# Designing a helical minibinder for a DUF6933 protein

The target is a DUF6933 domain-containing protein from Bacillales, and the sequence used here may represent just one domain of it.

Target sequence: MFIIGATQKVLKELQIAATDDVKVSKSLNEWHLNLFKIGRYQCLILINDLTLYSVVIPGVKKKDLANIGELLTHHLAENLLAEGIDSVLIEKFLEQGNEIVFTKTHNRSVVGVIIEIVKFIQIQYPTGKDIMGVVPVDLNKFNNGLIYSPTNYGNPNKLMKEHIQVAYSQPI

The binder is a helical miniprotein of 74 residues.

Starting sequence: NDKKERKKRIKEIKKFLKSFKKTYKDVKELIEEVKKMKDIDKEEKKKKIEDLEDNLKKLAKRIKIIEKLLKKVQ

Computed backbone of the complex, before any changes:
Amino acid sequence: MFIIGATQKVLKELQIAATDDVKVSKSLNEWHLNLFKIGRYQCLILINDLTLYSVVIPGVKKKDLANIGELLTHHLAENLLAEGIDSVLIEKFLEQGNEIVFTKTHNRSVVGVIIEIVKFIQIQYPTGKDIMGVVPVDLNKFNNGLIYSPTNYGNPNKLMKEHIQVAYSQPI
Amino acid sequence: NDKKERKKRIKEIKKFLKSFKKTYKDVKELIEEVKKMKDIDKEEKKKKIEDLEDNLKKLAKRIKIIEKLLKKVQ
Repeated sequence: MFIIGATQKVLKELQIAATDDVKVSKSLNEWHLNLFKIGRYQCLILINDLTLYSVVIPGVKKKDLANIGELLTHHLAENLLAEGIDSVLIEKFLEQGNEIVFTKTHNRSVVGVIIEIVKFIQIQYPTGKDIMGVVPVDLNKFNNGLIYSPTNYGNPNKLMKEHIQVAYSQPI
Repeated sequence: NDKKERKKRIKEIKKFLKSFKKTYKDVKELIEEVKKMKDIDKEEKKKKIEDLEDNLKKLAKRIKIIEKLLKKVQ
């Protein structure tokens, strides 16, 4: 089960009700989500609470948001494959995304990292033409190659790969 | 309005450049602290230092990209 934290403003915009009393433990299944605009285009960012691995989806439409679970797991799979993670391990991990629970934001350091990434995208791609010309996998590889103090300057793509391997590589 | 927006964008780029350079310095200091640790398994310590050094190389490349962006916008 994926647990996704978002602000009340974002939850209202997504037309999603938050679940109260969700127990959080900073696990690999916990995420935060935000929305932002560049020009007229709505963009989505999803970030992992444990690894700070992030996925930005430019140009999200209302019909995509109506199926947000499929949108998120599809883009997660694409980006994790591009990181060189074994597809069998990715599939096992993304089974947790078959059930998604949304809750209020509950991690100020993760929210702070989202804000920083969004601002950094906005200075690189200030117009709608700029952001819609980006190959999303390349943008996400660049972002996930940065380092942040909450993970003791761990690299998000390396941390994500390592945690998925530890959790799902066990022999039967 | 365009000149004002460009000036604001340049200010934000400079802020990110400062932040990345500070992170670079902080990670260099962390590497030296890890080298001095004696409670850690030697192989685990070596791997942690190698990972941090690789992250410094990646950050240095990103600092260069930001510096190029700054020159292009100025």

The target's site includes a helical stretch bearing Glu116, Lys119, Phe120, Ile123 and Gln124, with Pro126 just beyond. Further helical positions supply Phe142, Gly145 and Lys158, while loops present Leu146, Ile147, Asn152, Tyr153 and Asn155. Throughout, residues numbered above 100 belong to the target and all others to the binder.

All structures and binding effects described here come from computation, not from laboratory measurement. Each variant is built on the best design so far, called the baseline, and its substitutions are carried forward only if it ranks better.

## 1. L52V and I66N

Problem: What happens when helix 2 receives both L52V and I66N?

Solution: The variant ranks far worse. In the baseline, Ile66 rests against the target's Phe120, and Leu52 grazes Asn152 and Tyr153. No reliable bound structure emerges for the variant. A polar asparagine plausibly suits the aromatic surface poorly, but either substitution could be responsible.

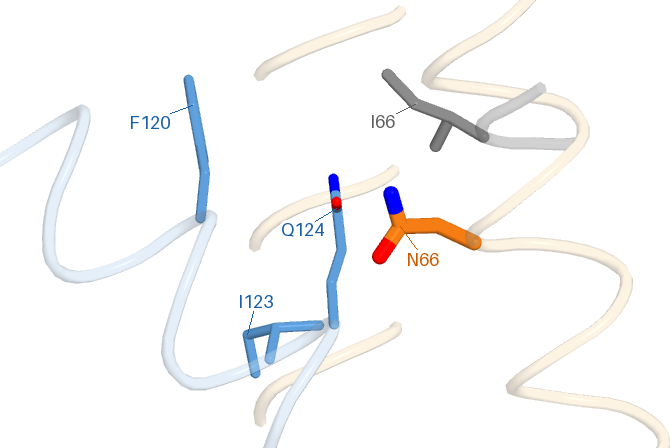
I66N is shown with the old side chain in gray, the new one in orange, and target residues Phe120, Ile123 and Gln124 in blue. Only one of the repeated predictions is pictured each time, with dashes for its possible hydrogen bonds; the discussion ignores those that don't recur across predictions.

## 2. D26F and D54Q

Problem: How does the binder fare with D26F in helix 1 and D54Q in helix 2?

Solution: Computed binding goes down sharply. Asp26 originally lies against the target's Tyr153, and Asp54 forms a salt bridge with Lys158. Neutral glutamine cannot supply that charge pairing, and phenylalanine adds considerable bulk, but the variant's placement is too uncertain to test either explanation.

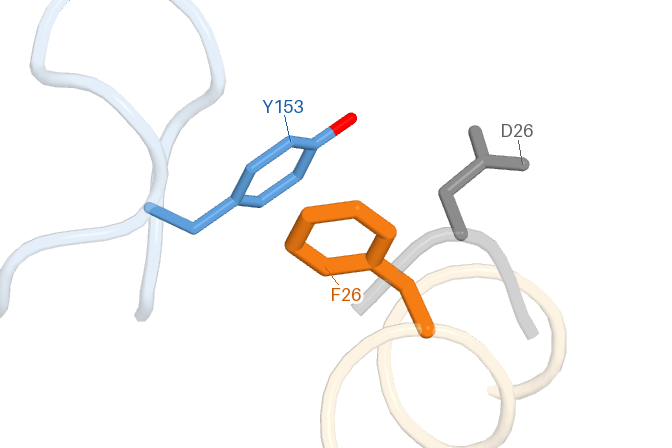
D26F is shown beside the target's Tyr153.

## 3. F20H and I66M

Problem: F20H in helix 1 is paired with I66M in helix 2. What is the predicted effect?

Solution: It is strongly negative. Phe20 packs against the target's Phe120 and Leu146, whereas the more polar His20 only brushes Glu116. Met66 keeps Phe120 and reaches Ile123, but Arg62 loses its hydrogen bond to the Phe142 backbone. The loss of hydrophobic packing at position 20 is a likely contributor.

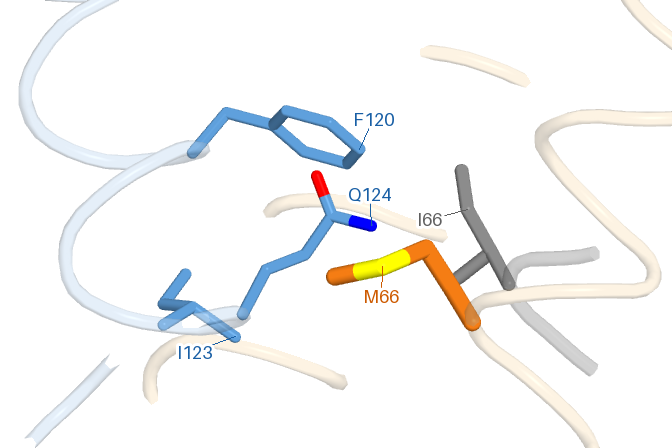
I66M is shown with target residues Phe120, Ile123 and Gln124.

## 4. R9L and F16L

Problem: What follows from placing two leucines in helix 1, through R9L and F16L?

Solution: The pair is predicted to be neutral, so the baseline stands. Leu9 gives up arginine's hydrogen bond to the target's Ile123 backbone and its contact with Pro126. Leu16 keeps Glu116 and Phe120 but loses Lys119 and Ile123. New hydrogen bonds, from Ser19 to Glu116 and Asp26 to Tyr153, may offset these losses.

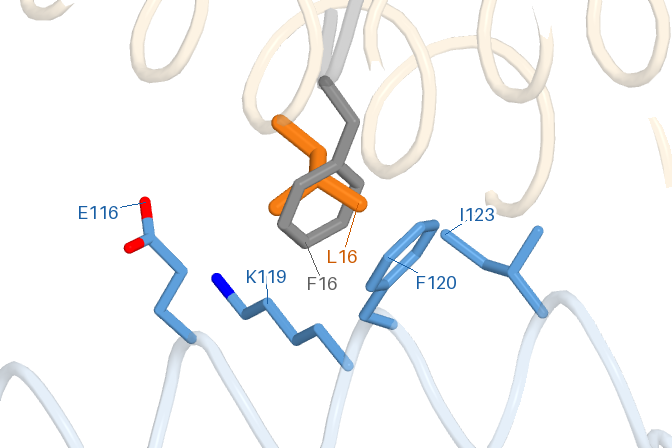
F16L is shown with target residues Glu116, Lys119, Phe120 and Ile123.

## 5. F16L and K58L

Problem: How does F16L rank when its partner is K58L in helix 2?

Solution: This variant ranks better and becomes the baseline. Lys58 sat close to the target's Lys158, so an uncharged leucine, which only skims Asn155, probably relieves repulsion. Leu16 retains Phe120 and Ile123, Ser19 hydrogen-bonds to Glu116, and Leu30 meets Tyr153. The contrast with variant 4 points toward K58L, although that variant also carried R9L.

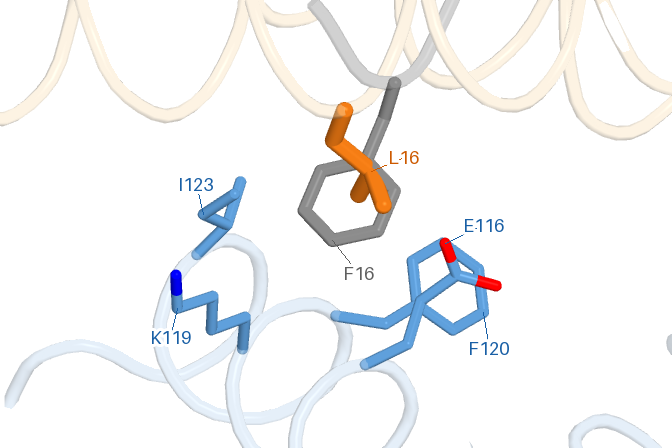
F16L is shown amid the target's Glu116, Lys119, Phe120 and Ile123.

## 6. F20H and N55M

Problem: What is expected from F20H in helix 1 together with N55M in helix 2?

Solution: The pair is predicted to be highly deleterious. The baseline's Phe20 covers the target's Phe120 and Leu146, while Asn55 touches Ile147 and hydrogen-bonds to the Tyr153 backbone. The variant has no dependable binding geometry. Methionine lacks asparagine's hydrogen-bonding amide, and F20H recurs from variant 3, so both are suspects.

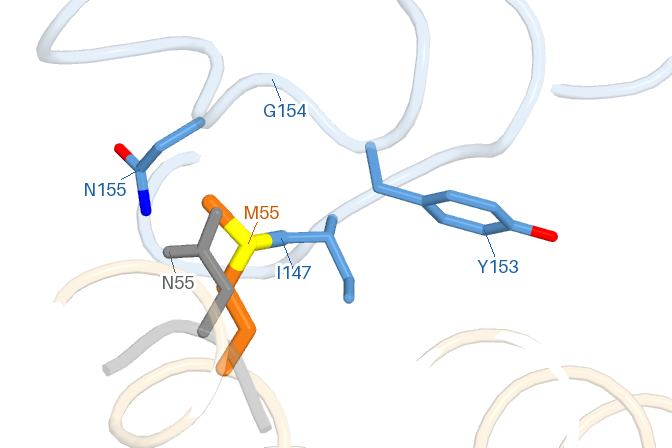
N55M is shown with target residues Ile147, Tyr153, Gly154 and Asn155.

## 7. K15A and K47E

Problem: K15A and K47E replace a lysine in each helix. Which way does computed binding move?

Solution: It goes down. Lys15 lay near the target's Lys119, and Lys47 grazed Glu162. Neither replacement makes a lasting contact, and Leu30 slips off Tyr153. Glu47 might be repelled by Glu162, but the contacts give no clear explanation. Removing a like-charge pairing does not guarantee improvement.

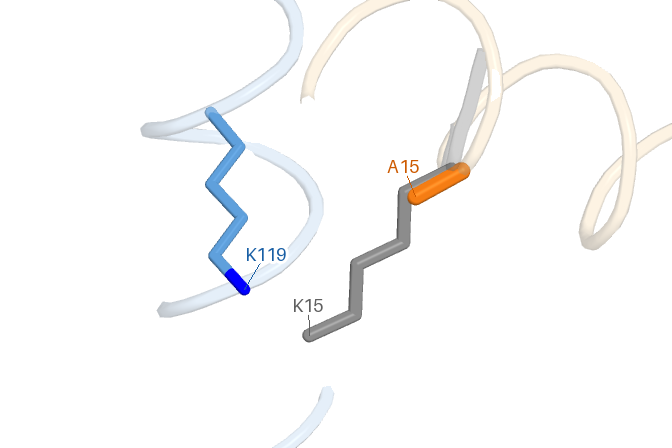
K15A is shown near the target's Lys119.

## 8. R9Y and E50D

Problem: What does combining R9Y in helix 1 with E50D in helix 2 do?

Solution: The variant is predicted to bind more tightly, and both substitutions enter the baseline. Like arginine, Tyr9 hydrogen-bonds to the target's Ile123 backbone, but its packing shifts from Pro126 to Ile123. Glu12 also gains a salt bridge with Lys119. Position 50 has no consistent target contact either way, so tyrosine's mix of ring and hydroxyl seems the likelier cause.

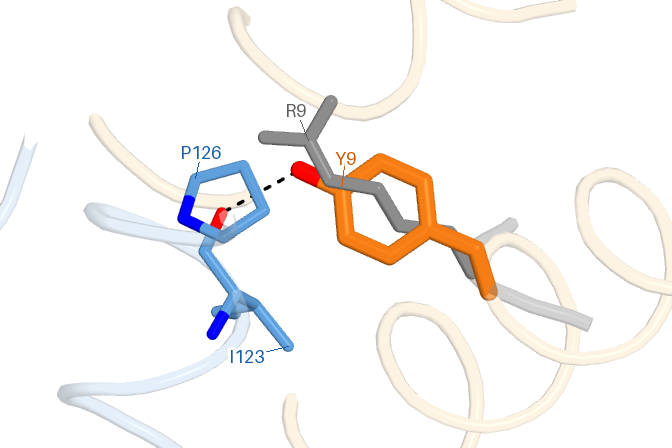
R9Y is shown with target residues Ile123 and Pro126.

## 9. L30Y and L69I

Problem: How does the design respond to L30Y in helix 1 and L69I in helix 2?

Solution: The predicted effect is positive, making this the new baseline. Tyr30 keeps leucine's contact with the target's Tyr153 and extends to Asn152. Ile69 retains Ile123 and adds Gln124. Elsewhere, Leu52 settles against Tyr153 and Asn55 against Asn155. Broader coverage at both ends of the site may explain the gain.

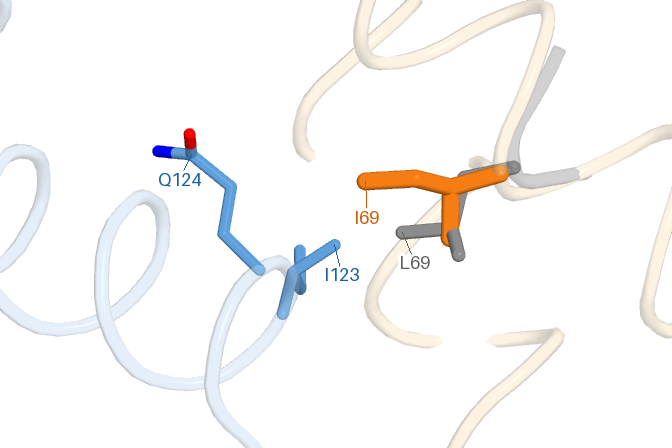
L69I is shown with target residues Ile123 and Gln124.

## 10. V27S and R62A

Problem: V27S and R62A put a smaller side chain in each helix. What results?

Solution: Computed binding is essentially unchanged, and the baseline stays. Ser27 still meets the target's Tyr153. Ala62 keeps Phe120 and Phe142 but gives up arginine's contacts with Gly145 and Leu146 and its hydrogen bond to the Phe142 backbone. New contacts, including an Asn55 hydrogen bond to Asn155, may compensate. Despite its reach, Arg62 appears dispensable here.

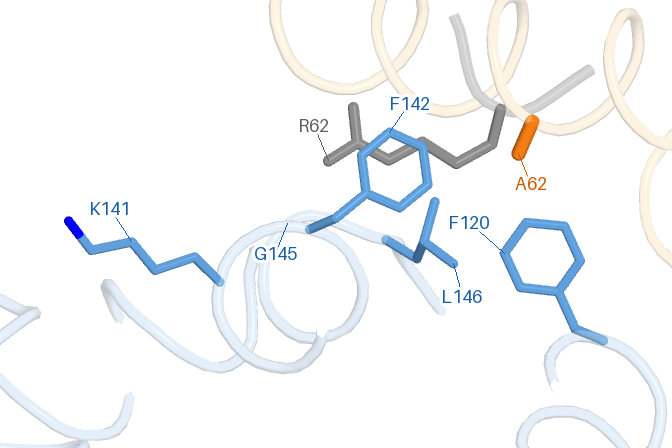
R62A is shown with target residues Phe120, Lys141, Phe142, Gly145 and Leu146.

## 11. L16Y and I69M

Problem: Where does a variant with L16Y in helix 1 and I69M in helix 2 rank?

Solution: It ranks much worse. Met69 touches the same target residues as isoleucine. Tyr16 makes hydrogen bonds to the backbone of Glu116 and Phe120, yet Ser19 and Phe20 both lose their contacts with Glu116. Tyrosine's hydroxyl-tipped ring may displace its neighbors in a space that accepts leucine or phenylalanine.

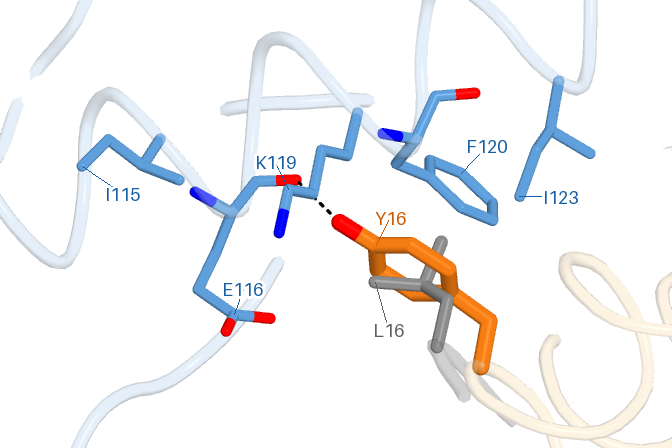
L16Y is shown with target residues Ile115, Glu116, Lys119, Phe120 and Ile123.

## 12. V27S and N55D

Problem: What is predicted when V27S in helix 1 accompanies N55D in helix 2?

Solution: The variant is expected to bind far more weakly. Asp55 gains a salt bridge with the target's Lys158 and a hydrogen bond to Asn155, but loses the bond to the Tyr153 backbone. Ser27 and Thr23 also leave Tyr153. Since variant 10 tolerated V27S, suspicion falls on aspartate, which cannot donate a hydrogen bond as asparagine does.

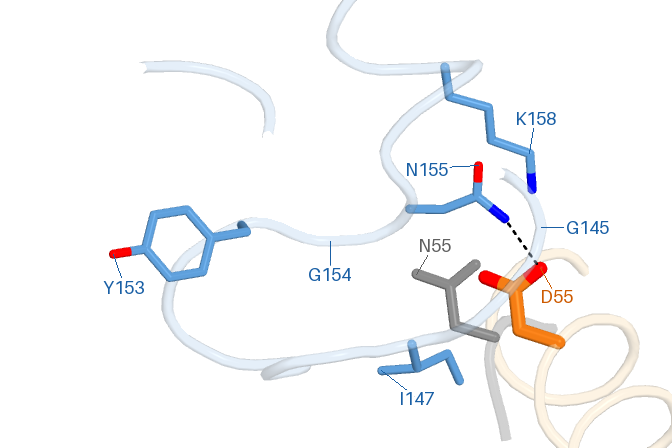
N55D is shown with target residues Gly145, Ile147, Tyr153, Gly154, Asn155 and Lys158.

## 13. I13L and V27G

Problem: Helix 1 takes both I13L and V27G. What is the effect?

Solution: The predicted effect is strongly negative. Leu13 contacts the target's Ile123 just as isoleucine does, while Gly27 keeps only a faint version of valine's contact with Tyr153. Ile69 also loses Gln124. Glycine removes packing surface and tends to destabilize helices, though I13L may share the responsibility.

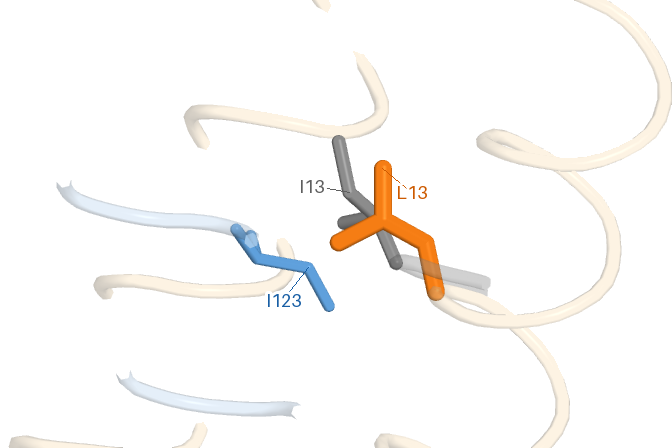
I13L is shown beside the target's Ile123.

## 14. L52F and L58M

Problem: How do L52F and L58M, both in helix 2, affect computed binding?

Solution: Computed binding falls. Phe52 keeps leucine's contact with the target's Tyr153, and Met58 remains marginal near Gly145 and Asn155. However, Tyr30 loses both Asn152 and Tyr153, suggesting that the larger ring at position 52 crowds it off the loop.

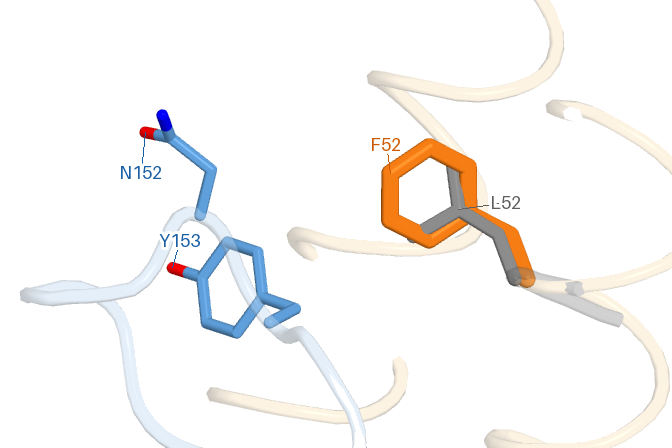
L52F is shown with target residues Asn152 and Tyr153.

## 15. Y9L and L16Y

Problem: What happens when Y9L and L16Y exchange two residues in helix 1?

Solution: The exchange is predicted to be very deleterious. Leu9 loses tyrosine's hydrogen bond to the target's Ile123 backbone and its contact with Pro126. Tyr16 keeps Glu116 and Phe120 but not Lys119 or Ile123. As in variant 11, Ser19 and Phe20 disengage from Glu116. Leu9 appeared in neutral variant 4, which makes Tyr16 the stronger suspect.

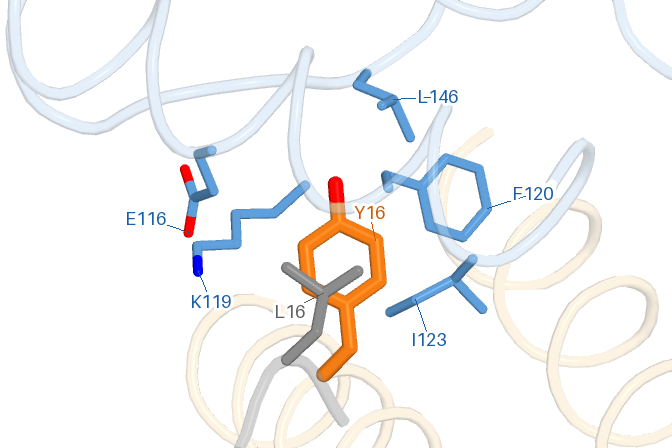
L16Y is shown with target residues Glu116, Lys119, Phe120, Ile123 and Leu146.

## 16. L52Q and R62M

Problem: How does the binder rank with L52Q and R62M in helix 2?

Solution: It ranks far worse. Gln52 trades leucine's packing against the target's Tyr153 for a backbone hydrogen bond, while Met62 keeps only Phe120 and Phe142. Phe20 loses Glu116 and Leu146, and Tyr30 loses Asn152. Alanine at 62 gave up the same arginine contacts without a net penalty, so the cause may be polarity at 52 or methionine's fit.

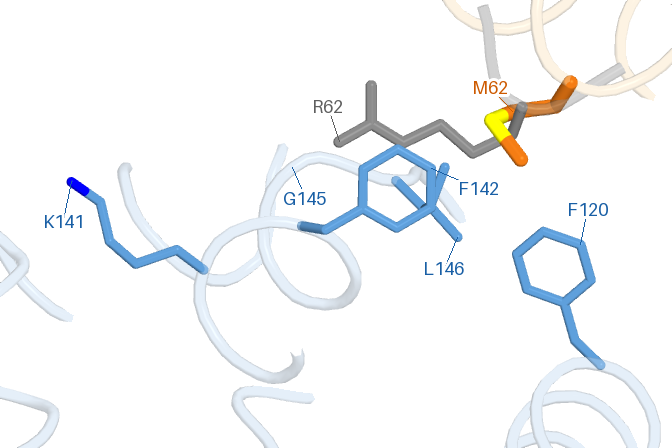
R62M is shown with target residues Phe120, Lys141, Phe142, Gly145 and Leu146.

## 17. I13L and I66V

Problem: What comes of I13L in helix 1 combined with I66V in helix 2?

Solution: Computed binding drops steeply. Leu13 still meets the target's Ile123 and Val66 still meets Phe120, although Ile65 and Ile69 both lose Gln124. The contacts hardly explain so large an effect. Both variants carrying I13L fare poorly, hinting that side-chain shape matters there.

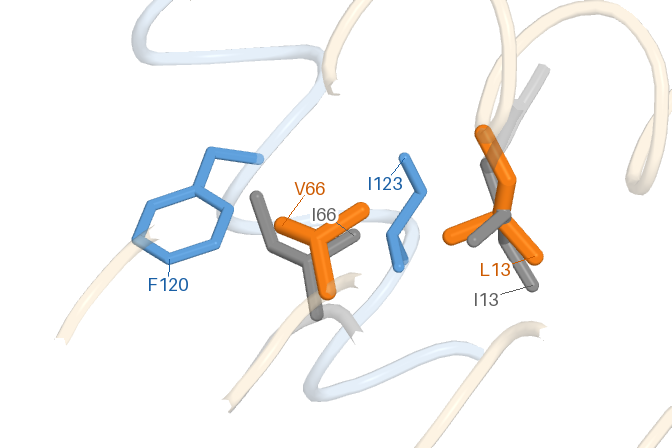
I66V and I13L are shown with target residues Phe120 and Ile123.

## What the predictions favor

The best design is variant 9, which carries R9Y, F16L, L30Y, E50D, K58L and L69I. It ranks far better than the start, and its interface is predicted with confidence.

Final sequence: NDKKERKKYIKEIKKLLKSFKKTYKDVKEYIEEVKKMKDIDKEEKKKKIDDLEDNLKLLAKRIKIIEKILKKVQ

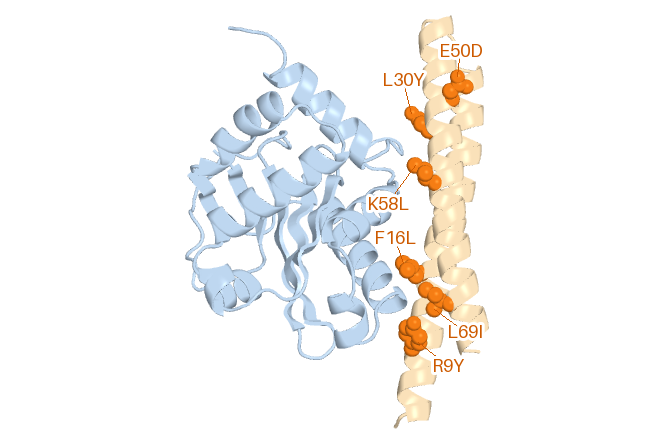
The final complex is shown with the target in pale blue, the binder in pale orange, and side chains that differ from the start as orange spheres.

Because substitutions come in pairs, preferences at single positions are inferences. Around the target's Phe120 and Ile123, the predictions favor hydrophobic side chains: isoleucine at binder positions 13, 66 and 69, leucine at 16 and phenylalanine at 20. Tyr9 adds a hydrogen bond to the Ile123 backbone, and Ser19 adds one to Glu116.

At the target's Tyr153 loop, they favor packing from Tyr30 and Leu52, with Asn55 supplying a backbone hydrogen bond. Near Lys158, an uncharged residue at 58 appears preferable, while Asp51 provides a salt bridge. Positions 27 and 62 accept serine and alanine together.

The predictions argue against tyrosine at 16, histidine at 20, glycine at 27, and replacing Ile13, Leu52, Asn55 or Ile66 with the alternatives tried. A new hydrogen bond or salt bridge is not enough to favor a design when the surrounding packing is lost.